The starting design was a 76-residue minibinder that laid two helices against an alpha/beta hydrolase from Caenispirillum. All structures and binding effects described here are model predictions, and experiments might show something different.

Target sequence: MTRTVALVHGWGFDASLWDGVRPLLGDDVAVTALDLGFFGRPRLEMPPVVDLAVGHSLGVLWLLTEAPGRWRRLAAVNGFPRFTAAADFPHATPARVVERMQSRLATQPREVLDAFRARCGAGPAVAEPDPARLAWGLDLLRSGDGRSALPADTAALAGADDPIVSTVMTQAAFPLASLRPGGHLLPITDPAAVAAFIREALPDHE

Starting binder: MKMTKKELNEWFDENELDLEYAMYDGFQEVVNEVLESVKDSDEGVKEKADEIVKEAHLAFGEAEDEFFDSIKDDDE

Computed backbone of the complex, before any changes:
């Protein structure tokens, strides 16, 4: 029986985030890598319910808020169910960071995008960004809260040196998260570890 | 030599995000040092450190908001 996996990238990236991971998942897994449309037309088609949905960064929040009921199990890689700090989630990113990105995006979308990508450890984006989609993504980062929909059995993997999602933020959201050496882009910098994590997170065939 | 009010506001508009990142990164470095210092300690000590880290995050957020809001009030 072929098991199904959906993969969702984060803000300022695209479906190619998973290019190093997909070949390592094995022939017994059918993979759909979604694209949130930051550099072109969104590609959001996926089976009605996948066995495992995997988000990276914003992709986890997107799955929880925009695709509820579309998976049997959720896995997070460098992810979060809410990005901005609140009284009951103070370990998260100050909302002012996202508010300043939103403010500058209106006139300098490429500069905001490439600065964020640099913080993640990536080079400038090659493709031309869609500013309206980038703004949509920042609105989700600023205001989205998927914690009420977060399954208790969500698997989580994070980088110990992630400058975007601190280890205390990860542990506040995912107390049993696996921490590994590395930063915010584990799917690119350690695709073998991410692939192994995904395979272990797959639910049983029952 | 002092910047005019307009020049100061423009500087903050252009640089506030870099300042936010620098302040946040410095704060996280301190948090990591605290947690490292107790990593081999008794579970009760580690629980107390987690409470302190939580309170530190709340205080950091309030201080940042107060600082940057005071600049914006002059701009409006």
């Amino acid at each position: 029986m072929t098991r199904t996996v959906a993969l969702v990238h984060g803000w300022g990236f695209d479906a190619s985030l998973w290019d190093g991971v997909r070949p390592l998942l094995g022939d017994d897994v059918a993979v759909t890598a979604l694209d949130l449309g930051f550099f072109g037309r969104p590609r959001l088609e996926m089976p009605p319910v996948v066995d495992l949905a995997v988000g990276h960064s914003l992709g986890v929040l997107w799955l929880l808020t925009e695709a509820p009921g579309r998976w049997r199990r959720l896995a997070a890689v460098n992810g979060f169910p809410r990005f901005t700090a609140a009284a009951d989630f103070p370990h998260a990113t100050p909302a002012r960071v996202v508010e300043r990105m939103q403010s500058r995006l209106a006139t300098q979308p490429r500069e905001v995008l490439d600065a964020f990508r640099a913080r993640c450890g990536a080079g400038p984006a090659v493709a031309e960004p869609d500013p309206a989609r980038l703004a949509w993504g920042l609105d989700l980062l600023r205001s989205g809260d998927g914690r009420s929909a977060l399954p208790a059995d969500t698997a989580a993997l994070a980088g110990a040196d992630d400058p975007i999602v601190s280890t205390v933020m990860t542990q506040a959201a995912f107390p049993l998260a696996s921490l590994r050496p590395g930063g915010h882009l584990l799917p690119i910098t350690d695709p073998a570890a991410v692939a192994a994590f995904i395979r272990e997170a797959l639910p049983d065939h029952e | 030599m002092k910047m005019t009010k307009k020049e100061l506001n423009e500087w903050f508009d252009e640089n506030e995000l870099d300042l936010e990142y620098a302040m946040y990164d410095g704060f996280q470095e301190v948090v990591n040092e605290v947690l490292e210092s107790v990593k081999d300690s008794d579970e009760g000590v580690k629980e107390k450190a987690d409470e302190i880290v939580k309170e530190a995050h709340l205080a950091f957020g309030e201080a940042e908001d107060e600082f940057f809001d005071s600049i914006k009030d002059d701009d409006e």

On the binder's first helix, Leu17, Glu20 and Tyr21 gathered around the target's Val97, while Tyr24 rested on target Pro94. On the second, Lys54, His57 and Leu58 met the target loop carrying Pro90 and His91. Acidic binder side chains formed salt bridges with the target's Arg96, Arg100 and Arg119. Each variant was made from the best design so far, called the template.

The first mutation was L17R, and predicted binding deteriorated sharply relative to the template. Binder Leu17 had nestled against the target's Val97, Arg100 and Met101, but with arginine there, no reliable pose emerged. A positive charge probably suited neither the greasy patch nor the target arginine beside it.

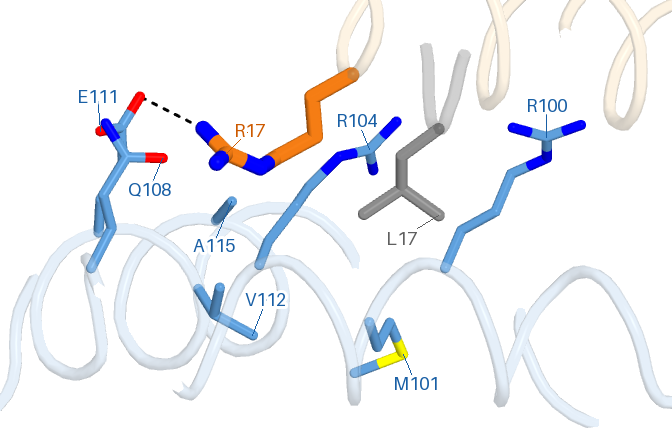
L17R near target Arg100, Met101 and Arg104, with the old side chain in gray, the new one in orange and target residues in blue. Here and below, any dashes link polar atoms that lie close in one sampled model; only those that persist from model to model count as bonds in the text.

V31T was a large loss for predicted binding. Val31, on the binder's first helix, had only grazed target Val168, yet the variant could not be placed with confidence. Threonine is about the size of valine but more polar, and so faint a contact does not explain the drop.

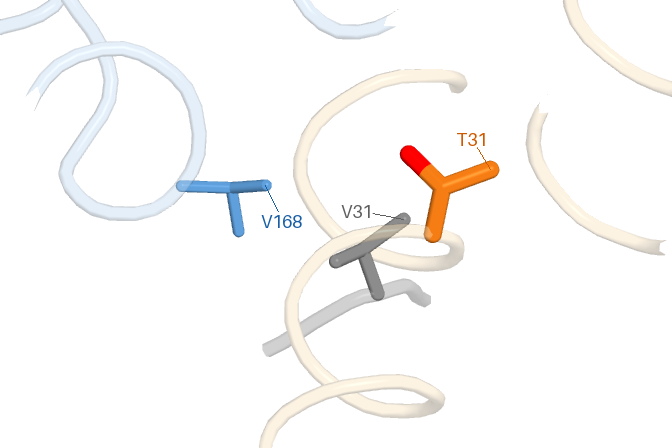
V31T beside target Val168.

Where D25Y was made, the modelled affinity fell steeply. Binder Asp25 had formed a salt bridge with target Arg119, and the tyrosine version found no convincing position. A neutral ring cannot replace that charge pairing, which was the likely problem.

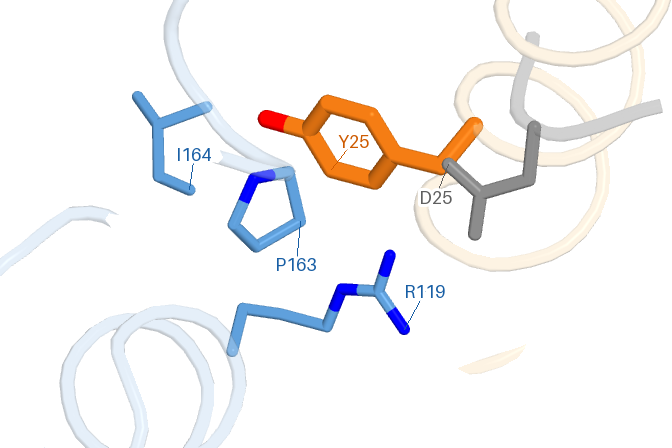
D25Y with target Arg119, Pro163 and Ile164.

For Y21H, the predicted outcome was essentially no change in affinity. Binder Tyr21 had leaned on the target's Val97 and Arg119, and the smaller histidine kept only the arginine contact. This suggested that a ring against Arg119 was enough here. With nothing gained, the template kept its tyrosine.

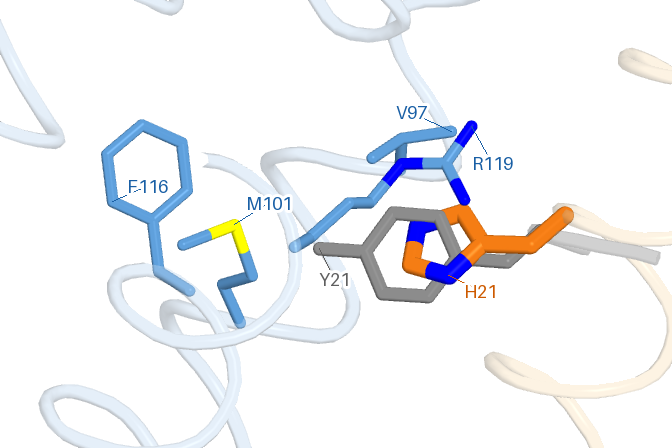
Y21H among target Val97, Met101, Phe116 and Arg119.

With V31I+L58W in place, the design was expected to bind much more weakly. Binder Leu58 had sat against target Pro90, and binder Val31 had brushed target Val168; afterward, the whole arrangement was uncertain. Tryptophan may have been too bulky beside the loop, though this variant alone could not separate the two mutations.

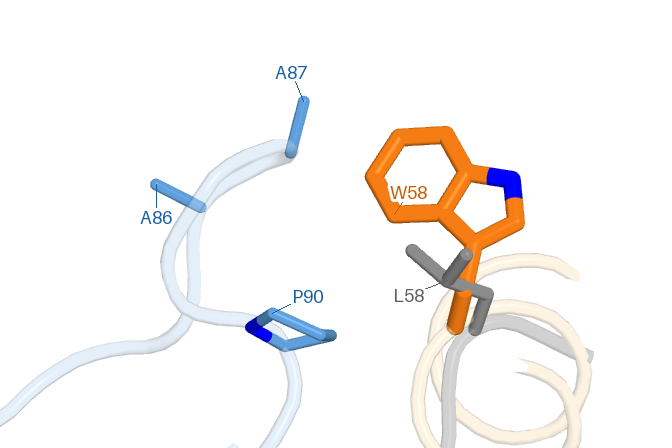
L58W near target Ala86, Ala87 and Pro90.

With L17K, the modelled complex seemed far more loosely bound. Like arginine, lysine at binder position 17 left no dependable pose where leucine had fitted against target Val97, Arg100 and Met101. Two positive residues had now fared alike, strengthening the inference that this spot favored an uncharged, hydrophobic side chain.

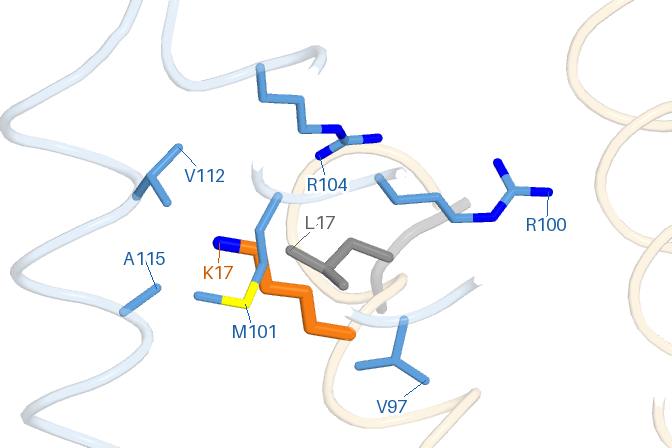
L17K facing target Val97, Arg100, Met101 and Arg104.

Next came F68I+K72D, and computed binding worsened greatly. On the binder's second helix, Phe68 had lain against target Arg96, while Lys72 had been close to the like charge of target Arg100. Aspartate should have relieved that repulsion, yet the variant had no clear placement. Losing the flat ring against the arginine was one possible cause, but neither mutation was tested alone.

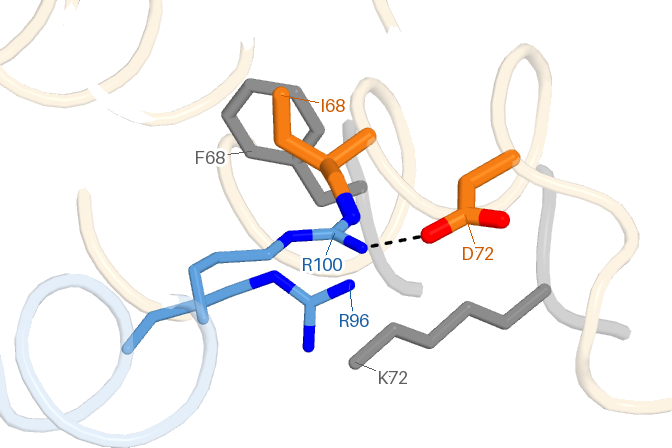
F68I+K72D with target Arg96 and Arg100.

D25A came at a heavy cost to predicted binding. Alanine removed the binder carboxylate that had paired with target Arg119, and the model could no longer settle on a pose. Since a small replacement fared as poorly as the large tyrosine, the missing charge looked a better explanation than crowding.

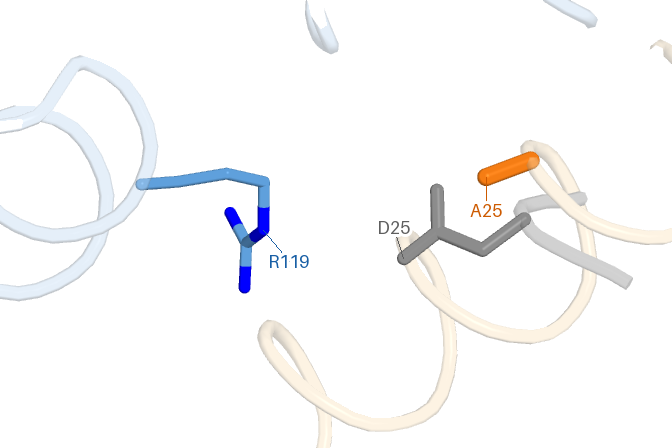
D25A opposite target Arg119.

When V31I+D65E was introduced, predicted affinity was roughly preserved, and the template stayed as it was. Binder Ile31 skimmed target Val168 just as valine had. Binder Glu65 made only slight contact with target Arg96, where aspartate had formed a salt bridge, so that bridge appeared dispensable in this setting. The tolerance for Ile31 also pointed toward L58W as the likelier source of trouble in V31I+L58W.

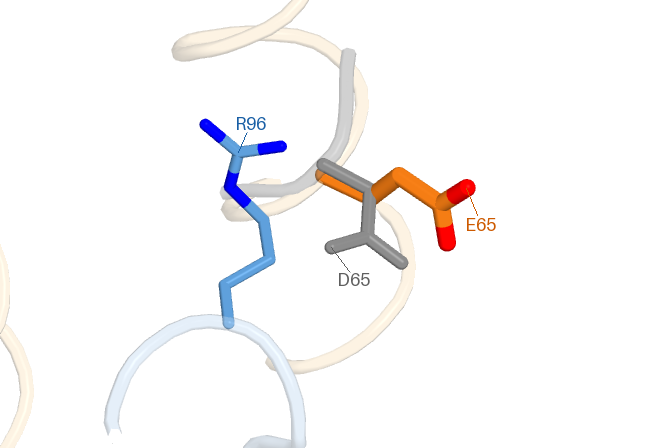
D65E beside target Arg96.

For E16H+K54E, the prediction was a large loss of affinity, with no trustworthy pose. Binder Glu16 had bridged the target's Arg96 and Arg100, something a mostly neutral histidine would do poorly. Binder Lys54 had rested on target Pro90 and His91, and glutamate both shortened that side chain and reversed its charge. Either mutation, or both, could have been responsible.

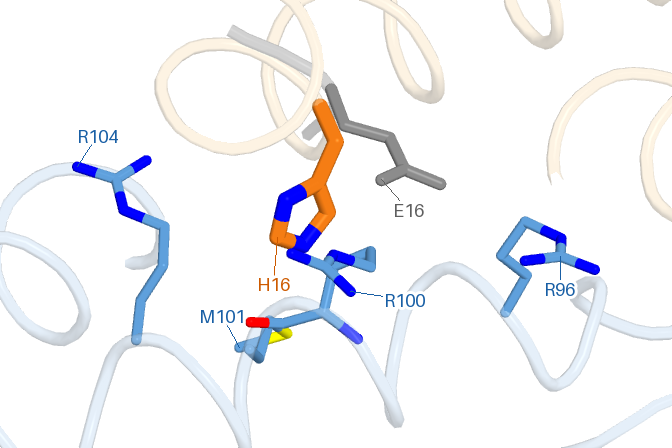
E16H, with the variant laid onto the earlier design's pose, near target Arg96, Arg100, Met101 and Arg104.

With K72Y in place, the design was predicted to bind the target better, and it became the new template. Binder Lys72 had held a positive charge near target Arg100, whereas tyrosine made no lasting contact with the target. The gain therefore probably came from relieving repulsion. K72D had also removed that charge, but any benefit may have been masked by F68I or offset by adding another acid to an already acidic helix.

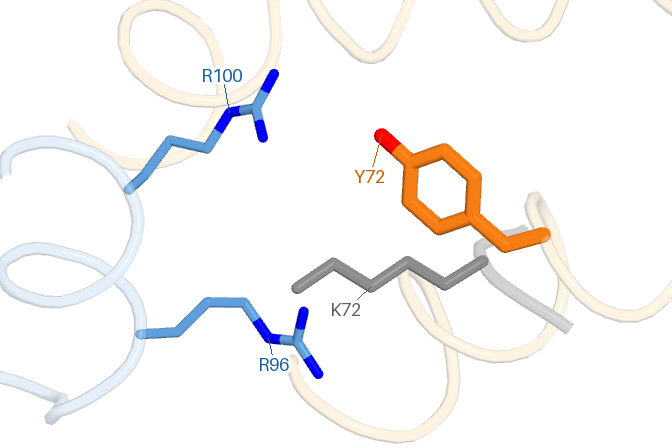
K72Y with target Arg96 and Arg100.

With K54F added to this template, the computed complex looked much less tightly bound. In the starting design, binder Lys54 had lain along target Pro90 and His91; with phenylalanine, the binder's position became unclear. A rigid ring may fit that loop less well than a long, flexible lysine. The result also made it plausible that K54E had contributed to the earlier loss.

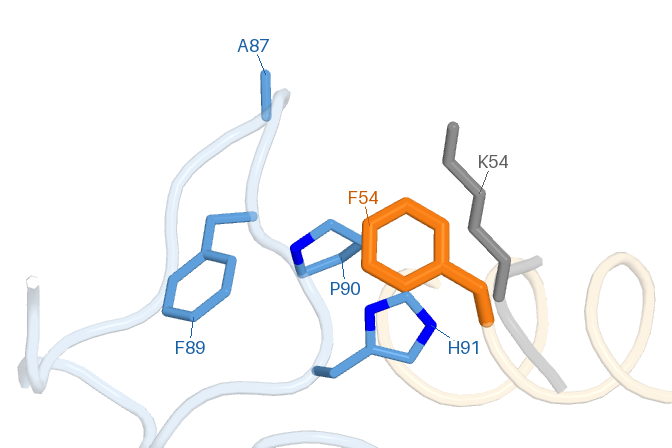
K54F, with the variant laid onto the earlier design's pose, near target Phe89, Pro90 and His91.

The next variant carried E20L+I71V, and predicted binding improved, so both mutations joined K72Y in the template. Binder Glu20 had contacted target Arg96 and Val97. Leucine kept both and also reached target Arg100, plausibly because it suited the valine and the hydrocarbon stems of the arginines. Binder position 71 had no consistent target contact before or after, making E20L the likelier contributor, although no variant isolated it.

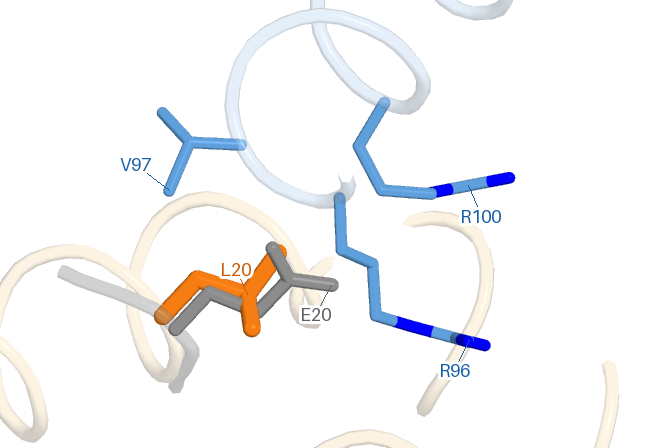
E20L among target Arg96, Val97 and Arg100.

F68Y was a loss for modelled binding. The binder's ring still lay against target Arg96, but binder Asp65 and Asp69 both lost their salt bridges to that arginine. The added hydroxyl may have shifted the local geometry, showing how a mutation can keep its own contact while costing its neighbors theirs. Phe68 stayed in the template.

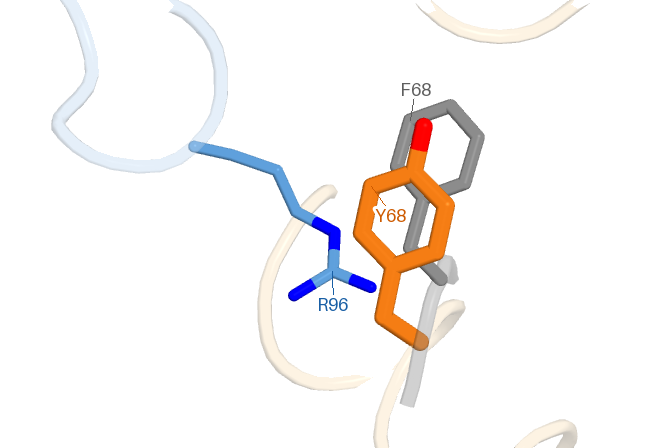
F68Y beside target Arg96, with the old binder laid onto the new pose.

Where E64F+F68Y was made, predicted affinity dropped a long way. Binder Glu64 had only lightly touched target Pro94 and Arg96, while phenylalanine pressed against both and against target Val97. Binder Tyr68 kept the ring contact with Arg96. However, that target arginine lost its salt bridge with binder Glu16 and its packing with binder Leu20. The added bulk seemed to displace interactions worth more than those it supplied.

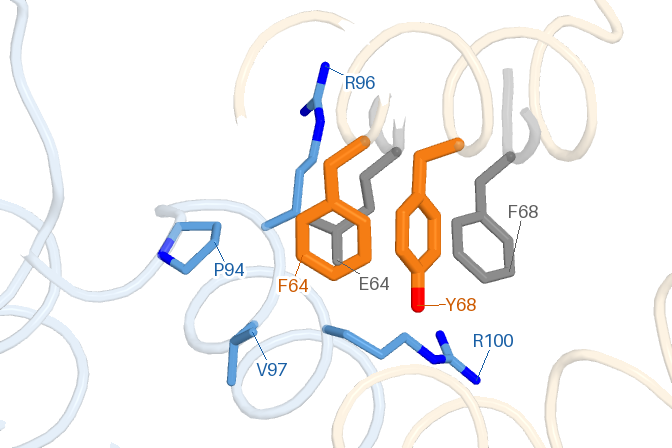
E64F+F68Y with target Pro94, Arg96, Val97 and Arg100.

For D25A+V31I, the computed outcome was a severe loss of affinity. Binder Ala25 made no stable target contact in place of the salt bridge to target Arg119, and binder Ile31 remained at the fringe of target Val168. New packing between binder Glu64 and target Pro94 did not compensate. Given the earlier result for D25A alone, the missing bridge was the probable cause.

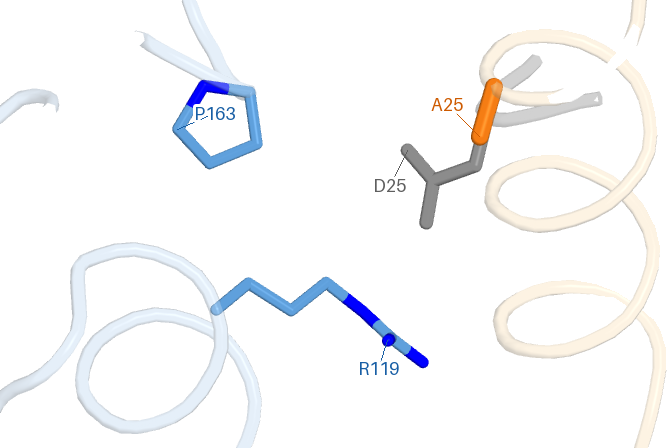
D25A near target Arg119 and Pro163.

The best design overall was therefore E20L+I71V+K72Y, which had a confidently modelled interface and was predicted to bind far better than the start.

Final binder: MKMTKKELNEWFDENELDLLYAMYDGFQEVVNEVLESVKDSDEGVKEKADEIVKEAHLAFGEAEDEFFDSVYDDDE

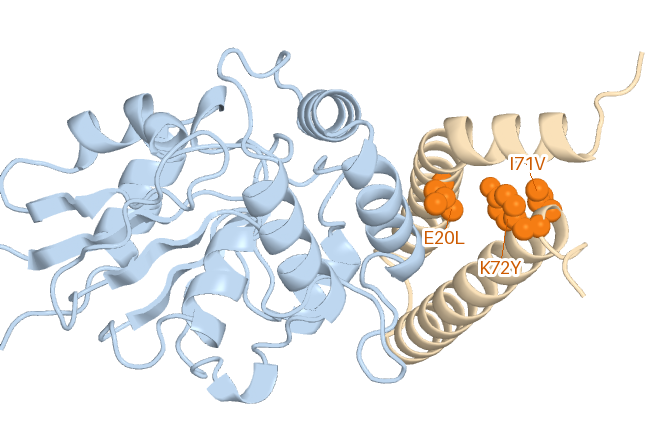
The whole final complex, with the target in pale blue, the binder in pale orange and the side chains that differ from the start as orange spheres.

Taken together, the predictions favor a binder that covers the target's Val97 and Met101 with hydrophobic side chains and meets the surrounding arginines with acids. Leucine suited binder position 17, where positive residues were very costly, and it probably helped at position 20. The best-supported charge pair was binder Asp25 with target Arg119, since every variant that removed it fared far worse. Binder position 21, against the same arginine, accepted either tyrosine or histidine.

Around target Arg96, the predictions favor keeping the binder's network of Glu16, Leu20, Asp65, Phe68 and Asp69, with some latitude at position 65. Near target Arg100, which paired with binder Asp13 and Glu16 in the final model, neutral tyrosine was preferred to lysine at binder position 72. Against the target's Pro90 loop, the best design retained Lys54, His57 and Leu58.

The binder changes to avoid, on this evidence, are positive charge close to target Arg100, loss of the acid at 25, threonine at 31, phenylalanine at 54 and tyrosine at 68. Large aromatic rings at 58 and 64 also looked unfavorable, though each was tried only alongside another mutation.